# Reading a minibinder interface with Immunity protein 35

The target was Immunity protein 35 from Sphingomonas.

Target sequence: MRIDIDSARALAEAQARECLRSLAGNRDAYLREEHAEAPNCWFFFRAKDISVPPEQSLPADCAYAVSKWGDVRMIVDLSDDAGALSQHLTVMSHFFERSPSNADV

Starting binder sequence: MSVIEEFLERLENSPSGIFAVNLVKGERSADVAVVVKGKGVVLTFYAGGKNLLVIAKNKEELLRKARKILERILEN

Predicted complex (target, then binder):
Amino acid sequence: MRIDIDSARALAEAQARECLRSLAGNRDAYLREEHAEAPNCWFFFRAKDISVPPEQSLPADCAYAVSKWGDVRMIVDLSDDAGALSQHLTVMSHFFERSPSNADV
Amino acid sequence: MSVIEEFLERLENSPSGIFAVNLVKGERSADVAVVVKGKGVVLTFYAGGKNLLVIAKNKEELLRKARKILERILEN
């Protein structure tokens, strides 16, 4: 069962809220509007106005991959390196294709 | 060779790159994604509904941290 991007963003927003609320306070959205897409997943990124100090814990300084079956993974934020981001997106899409284990019934 | 040792050998032999695998032992499993970039290496682990990110400053520290985490997830 595949989900749409709005559902995927909602899942990623839930994870981002858990990671970022203590740093950024309550807000309606923690992710930027832009996303990256591959055949089997989307990547979502922390809103640009949320700064993560270097000494903060790693969960706050991450991006979010959501498979088209609803699996959510925290990933390194490579949004400032288009080549690495593209490679990461491809890797995760293939990974989700091979292991759509928990999401489908 | 165990699934942990196979993963660690692959990690040790990866000079740079990005990959992701699912590691399974019995009823336990972990998803591991690796990003090797410059001097830094980031691992993301997902098991038991939780995500964990680990940064290592070099390959030796990475292998040591990865082994301990995977042993805790897959063998405990």

Every structure here was computed, and every change in binding reflects a model's assessment of the predicted interface rather than a measurement.

## The strands facing the target's His88 and Ile75

Round 1 made the binder substitutions I18V and K37D, and the variant was predicted to bind far worse. In the starting binder, Ile18 on the first strand lay against target Gln87, His88 and Val91, while Lys37 on the second met target Leu78. The model could not place the variant reliably, so neither change could be singled out. The start remained the parent sequence.

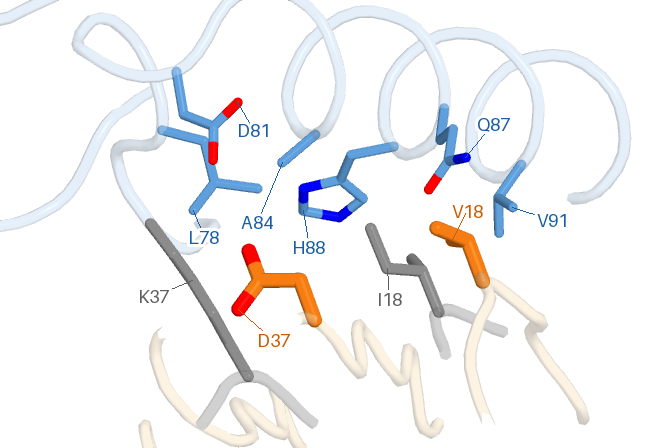
I18V and K37D near target Leu78, Gln87, His88 and Val91, with old side chains in gray, new ones in orange and target residues in blue. These views use one predicted model apiece and draw its polar contacts as dashes; some don't hold up in repeat predictions, and the text doesn't count them.

In round 2, T44M on the third strand was predicted to be harmless, though no help. Threonine had touched target Ile75, and the longer methionine also reached Val76 and His88. Touching more surface brought no evident benefit, and the substitution was not kept.

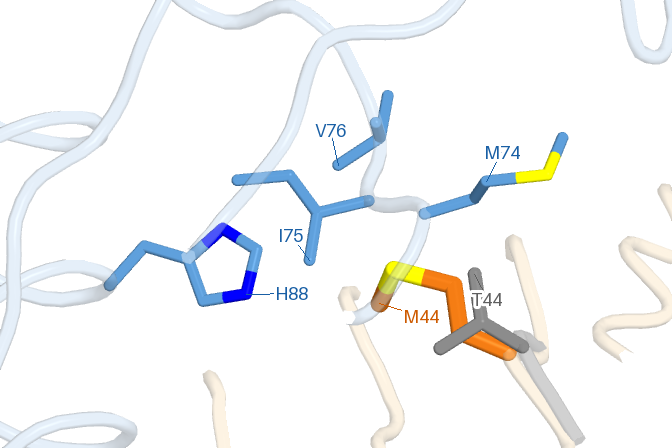
T44M beside target Ile75, Val76 and His88.

Round 3 combined I18D with L53E and gave a far poorer predicted binder, with no dependable placement on the target. Binder Ile18 had covered the patch around target Val91, and Leu53, on the fourth strand, had rested against target Leu58 and Met74. Burying carboxylates on such nonpolar surfaces was probably costly, since they must give up surrounding water.

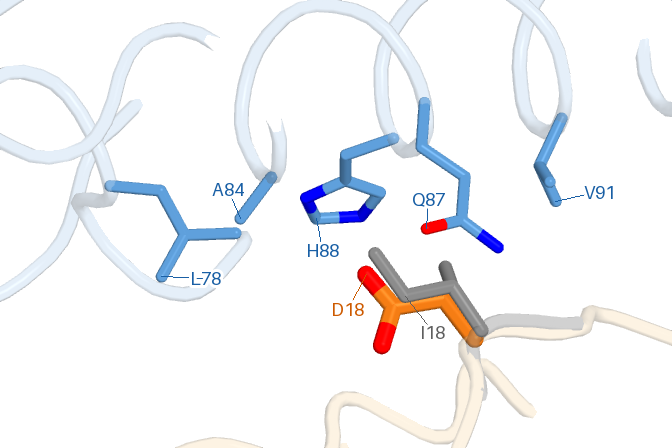
I18D overlaid on the parent's pose, near target Gln87, His88 and Val91.

## Around the target's Pro100 and Arg73

With N22R and T44S, round 4 was predicted to bind far better. On the binder's first strand, Asn22 had only grazed target Phe95. Arginine reached a target loop, lying against Ser99 and hydrogen bonding to the backbone of Ser99 and Pro100, which may have outweighed the nearby like charge of target Arg73. Binder Ser44 made lighter contact with target Ile75 than threonine had. This round alone could not divide the credit, and both substitutions entered the parent sequence.

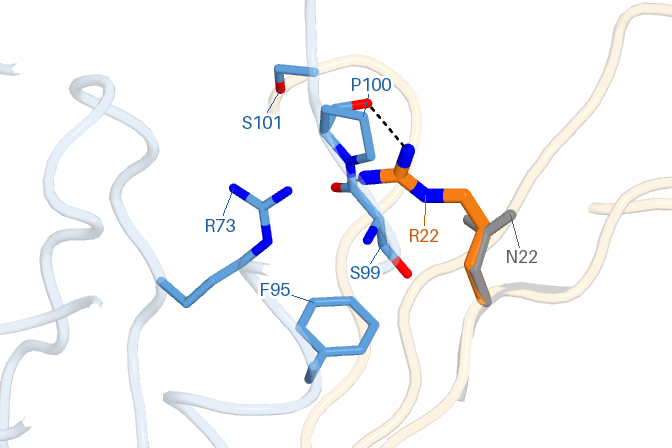
N22R with target Arg73, Phe95, Ser99 and Pro100.

Round 5 tried I18M and R22V, a pair predicted to be very harmful. Binder Met18 still met target Gln87 and His88 but exchanged Val91 for Ala84. Binder Val22 touched target Phe95 and Pro100, yet its side chain could not replace arginine's hydrogen bonds to the loop, a plausible part of the loss.

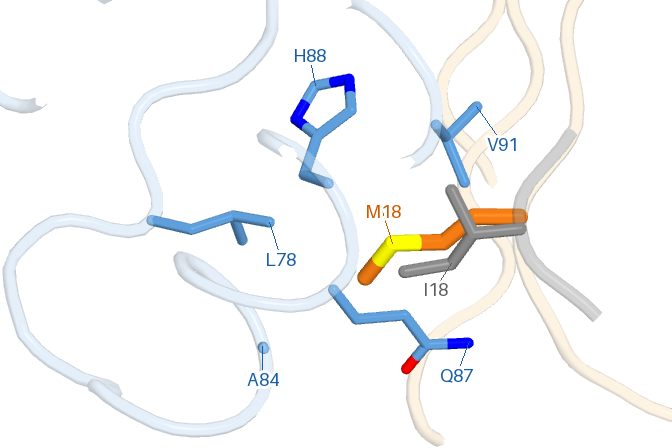
I18M among target Ala84, Gln87, His88 and Val91.

R22E and N51Q, in round 6, left the design much less likely to bind, by the model. No trustworthy complex emerged. Glutamate removed the hydrogen bond donors that had reached the target loop. Glutamine lengthened binder Asn51, a fourth-strand residue that had bonded to the backbone of target Met74. Either change could have been responsible.

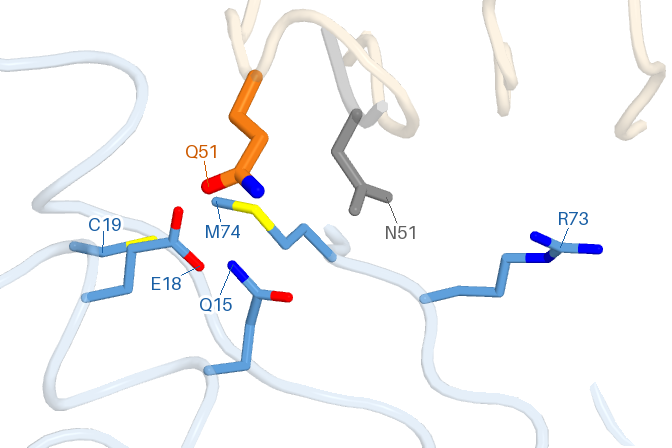
N51Q near target Gln15, Arg73 and Met74.

Round 7 paired Y46K with N51D and was predicted to bind far worse. Binder Tyr46, on the third strand, had lain against target Arg73. Lysine kept that contact and bonded to the backbone of target Val72, but put one positive charge beside another. Binder Asp51 preserved the bond to target Met74, while binder Arg22 lost its hold on target Ser99.

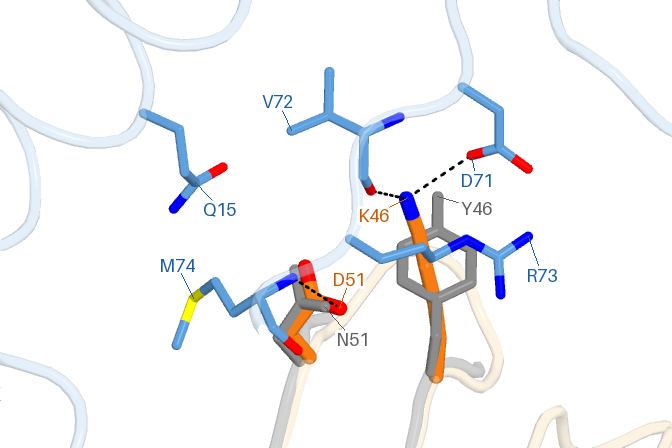
Y46K and N51D beside target Val72, Arg73 and Met74.

Round 8 made Y46Q alone and produced a much poorer predicted binder. Glutamine still touched target Arg73 and even hydrogen bonded to it, but binder Arg22 lost its bonds to target Ser99 and Pro100. Because a neutral replacement also fared badly, repulsion could not be the whole explanation at position 46. The aromatic ring, a good partner for arginine's flat charged group, probably mattered in itself.

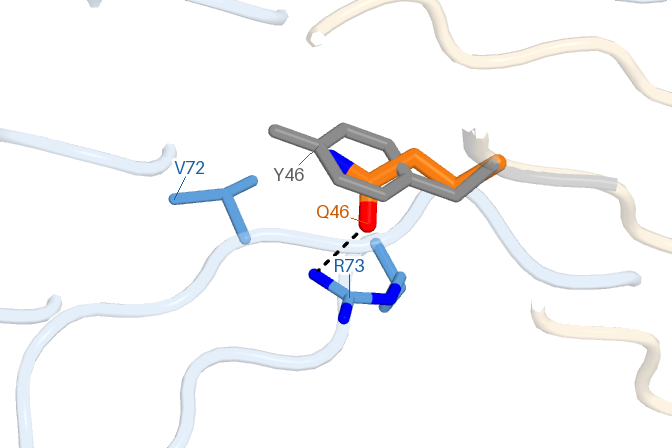
Y46Q with target Val72 and Arg73.

## Opposite the target's Met74 and His88

In round 9, S44T restored the starting residue and was predicted to be harmful. Serine had only brushed target Met74, Ile75 and Val76, whereas threonine pressed against Met74 and bonded to its backbone. Elsewhere, binder Val35 lost target His88, and binder Lys37 traded target Asp77 and Leu78 for a salt bridge with Asp81. This isolated a benefit of serine over threonine in the Arg22 background, perhaps because threonine's branch altered how the sheet sat.

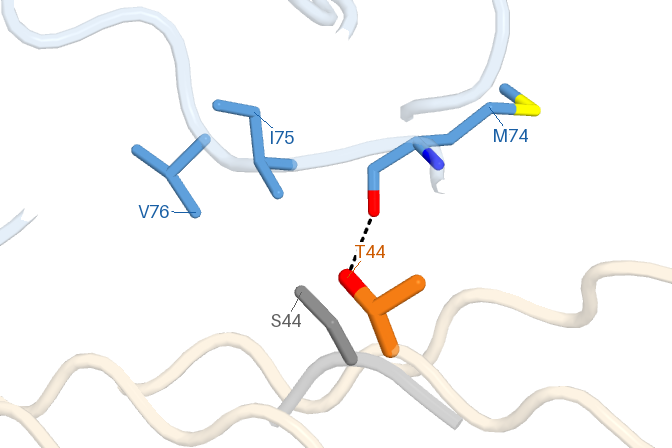
S44T against target Met74, Ile75 and Val76.

Round 10 introduced I18S, and the variant was predicted to bind better. Isoleucine's contacts with target Gln87, His88 and Val91 gave way to a hydrogen bond with His88, and binder Ile55 regained a contact with target Leu58. A small, neutral hydroxyl side chain seemed to suit this partly polar stretch of helix. Ser18 joined the parent sequence.

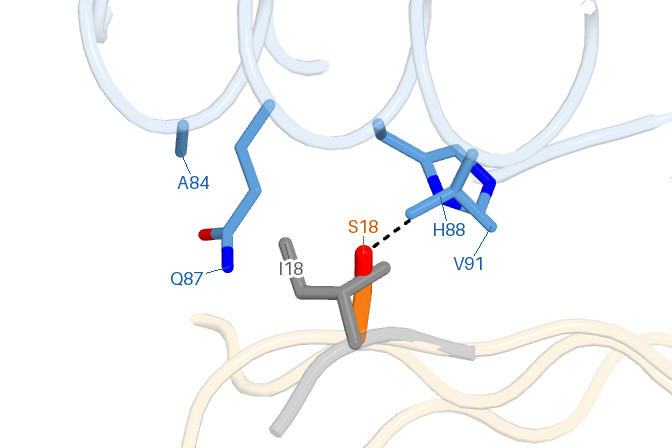
I18S facing target Gln87, His88 and Val91.

## The surface spanning the target's Arg73 and Phe95

R22L, in round 11, made binding far less likely, by the model, which found no convincing arrangement of the two proteins. Binder Arg22 had touched target Ser99 and bonded to the backbone of Pro100. Leucine is shorter and has no side-chain donor, so this single substitution suggested that the loop called for reach and polarity.

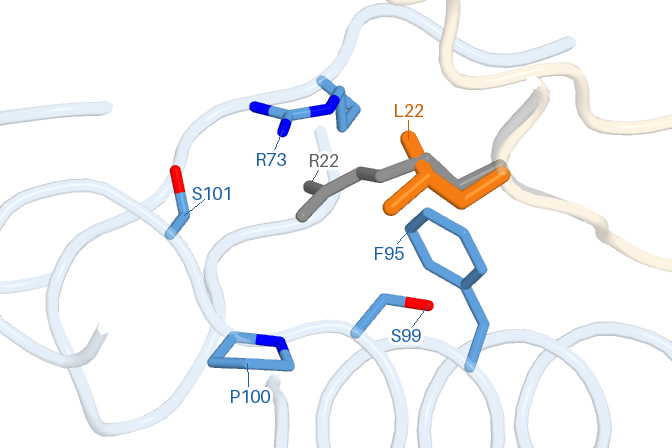
R22L superimposed on the parent's pose, near target Arg73, Ser99 and Pro100.

Round 12 brought Y46R and N51D, together predicted to be strongly harmful. Binder Arg46 formed a salt bridge with target Asp71 and bonded to the backbone of Val72, but set a positive charge against Arg73 where the tyrosine ring had been. Binder Asp51 touched target Met74 without asparagine's backbone bond. The new polar contacts apparently did not repay those costs.

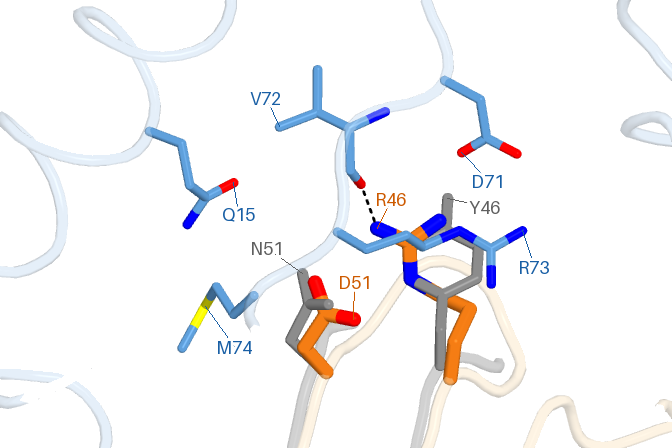
Y46R and N51D near target Asp71, Val72, Arg73 and Met74.

The G17S and D31L variant of round 13 was a far poorer predicted binder and could not be positioned with confidence. Binder Gly17 had scarcely met target Gln87, while Asp31, on the binder's second strand, had formed a salt bridge with target Arg73 and touched Phe95. Losing that charge pair was the more obvious suspect, although replacing glycine can also strain a backbone.

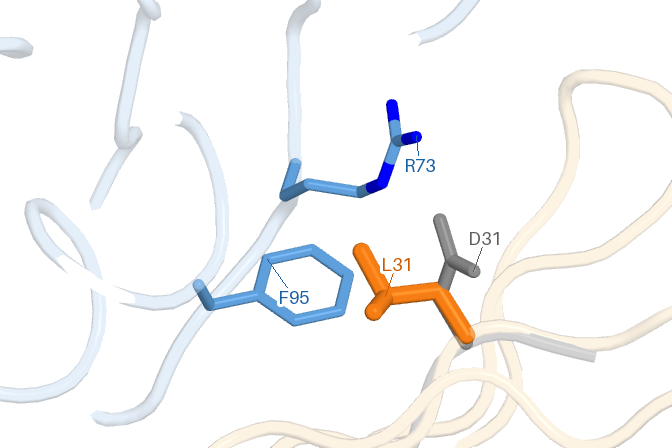
D31L overlaid on the parent's pose, with target Arg73 and Phe95.

Round 14, with F19Y and R22M, was predicted to bind worse. Either ring at binder position 19 only skimmed target Val91. Binder Met22 rested on target Pro100 but lacked arginine's backbone bond. The decline was milder than with leucine, possibly because flexible methionine still reached the loop, though the accompanying substitution blurred that comparison.

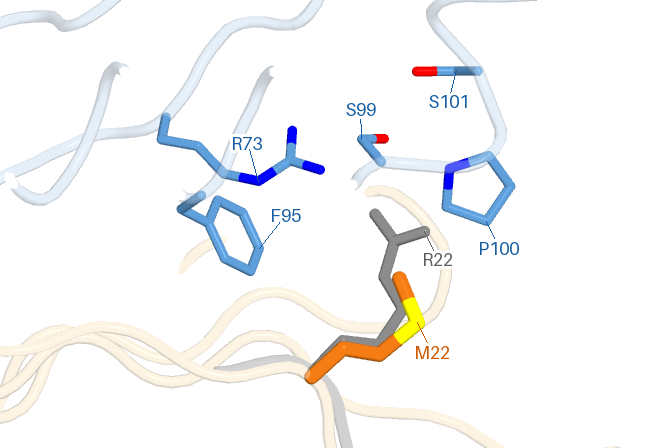
R22M beside target Phe95, Ser99 and Pro100.

In round 15, A20L and D31I were predicted to be very harmful. Binder Ala20, on the first strand, and Asp31 had both lain against target Phe95. The binder now sat differently, with its Leu20 on target Gln87 and His88 and its Ile31 on target Val91. Added bulk, the missing salt bridge to target Arg73, or both may have displaced it.

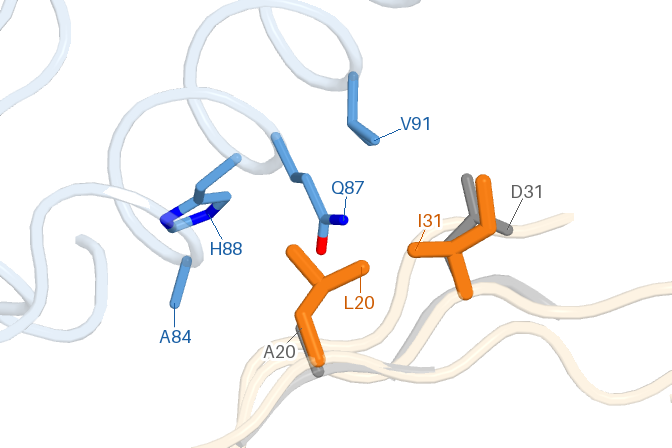
A20L and D31I near target Gln87, His88 and Val91, with the old binder laid onto the new pose.

Round 16 combined A20L with V21W, and by the model the result was far less likely to bind. Binder Ala20 had fitted against target Phe95, which binder Val21 hardly reached. With both enlarged, the placement became uncertain even though binder Asp31 remained. Crowding was a reasonable inference, but it could not be assigned to either position.

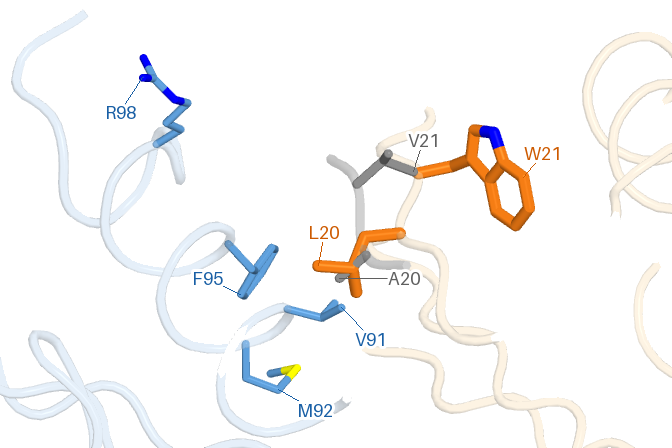
A20L and V21W with target Val91, Met92, Phe95 and Arg98.

D31Y alone, in round 17, gave a much poorer predicted binder, again without a reliable complex. Tyrosine put a bulky neutral ring where a short carboxylate had paired with target Arg73 next to Phe95. Consistent with the leucine and isoleucine variants, this pointed to a need for aspartate's charge, its compactness, or both.

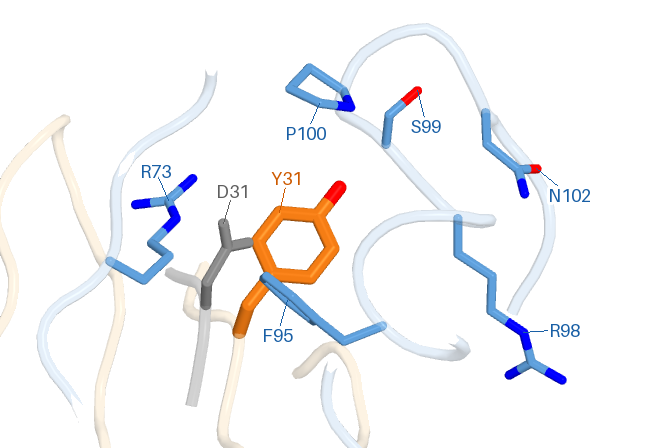
D31Y near target Arg73, Phe95 and Pro100.

## The edge beside the target's Val76

Round 18 made V42A and L62A, which together were predicted to be helpful. On the binder's third strand, Ala42 kept valine's contact with target Val76. Position 62, in the binder's second helix, had no consistent target contact before or after. Binder Ser18 gained packing against target His88 and Val91, and binder Ala33 against target Met92, while binder Lys37 let go of target Val76, Asp77 and Leu78. The sheet may have settled closer to the target helix, but the contacts did not reveal which substitution was responsible. Both were kept.

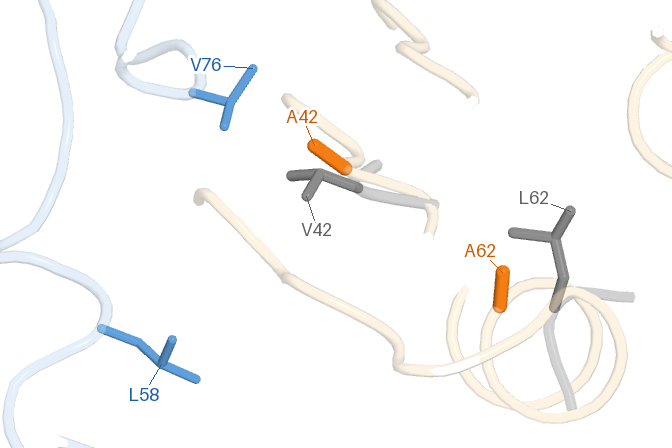
V42A and L62A, with target Leu58 and Val76.

## The whole interface

The best design carried I18S, N22R, V42A, T44S and L62A, and was predicted to bind far better than the start.

Final binder sequence: MSVIEEFLERLENSPSGSFAVRLVKGERSADVAVVVKGKGVALSFYAGGKNLLVIAKNKEEALRKARKILERILEN

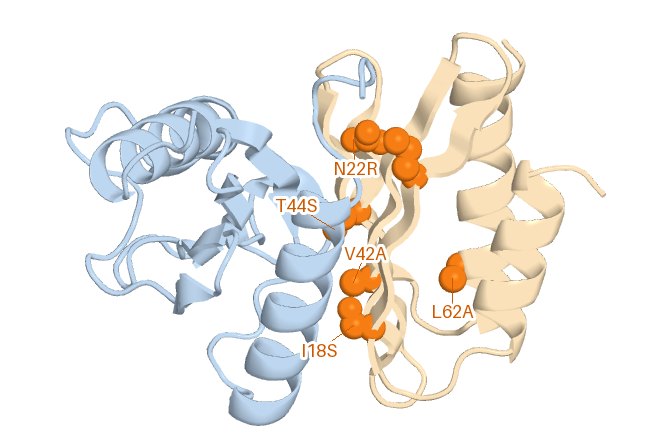
The final complex, with the target in pale blue, the binder in pale orange and side chains that differ from the start as orange spheres.

The predictions favored a binder sheet that met target Arg73 with a short acid at position 31 and an aromatic ring at 46, and reached the target's Ser99 and Pro100 backbone with a long hydrogen bond donor at 22. Single substitutions supported binder Asp31, Tyr46 and Arg22, as well as small hydroxyl side chains at 18 and 44, facing target His88 and Met74 respectively.

Less direct evidence, from paired substitutions, favored alanine at binder positions 20, 42 and 62, asparagine at 51 for backbone hydrogen bonding, lysine at 37 and a nonpolar leucine at 53. The model disfavored variants with positive charge at 46, nonpolar replacements at 22 or 31, extra bulk at 20 and 21, or acids at 18, 37, 51 and 53. Added contacts alone did not ensure better predicted binding, especially when they came at the expense of those around target Arg73 and the Pro100 loop.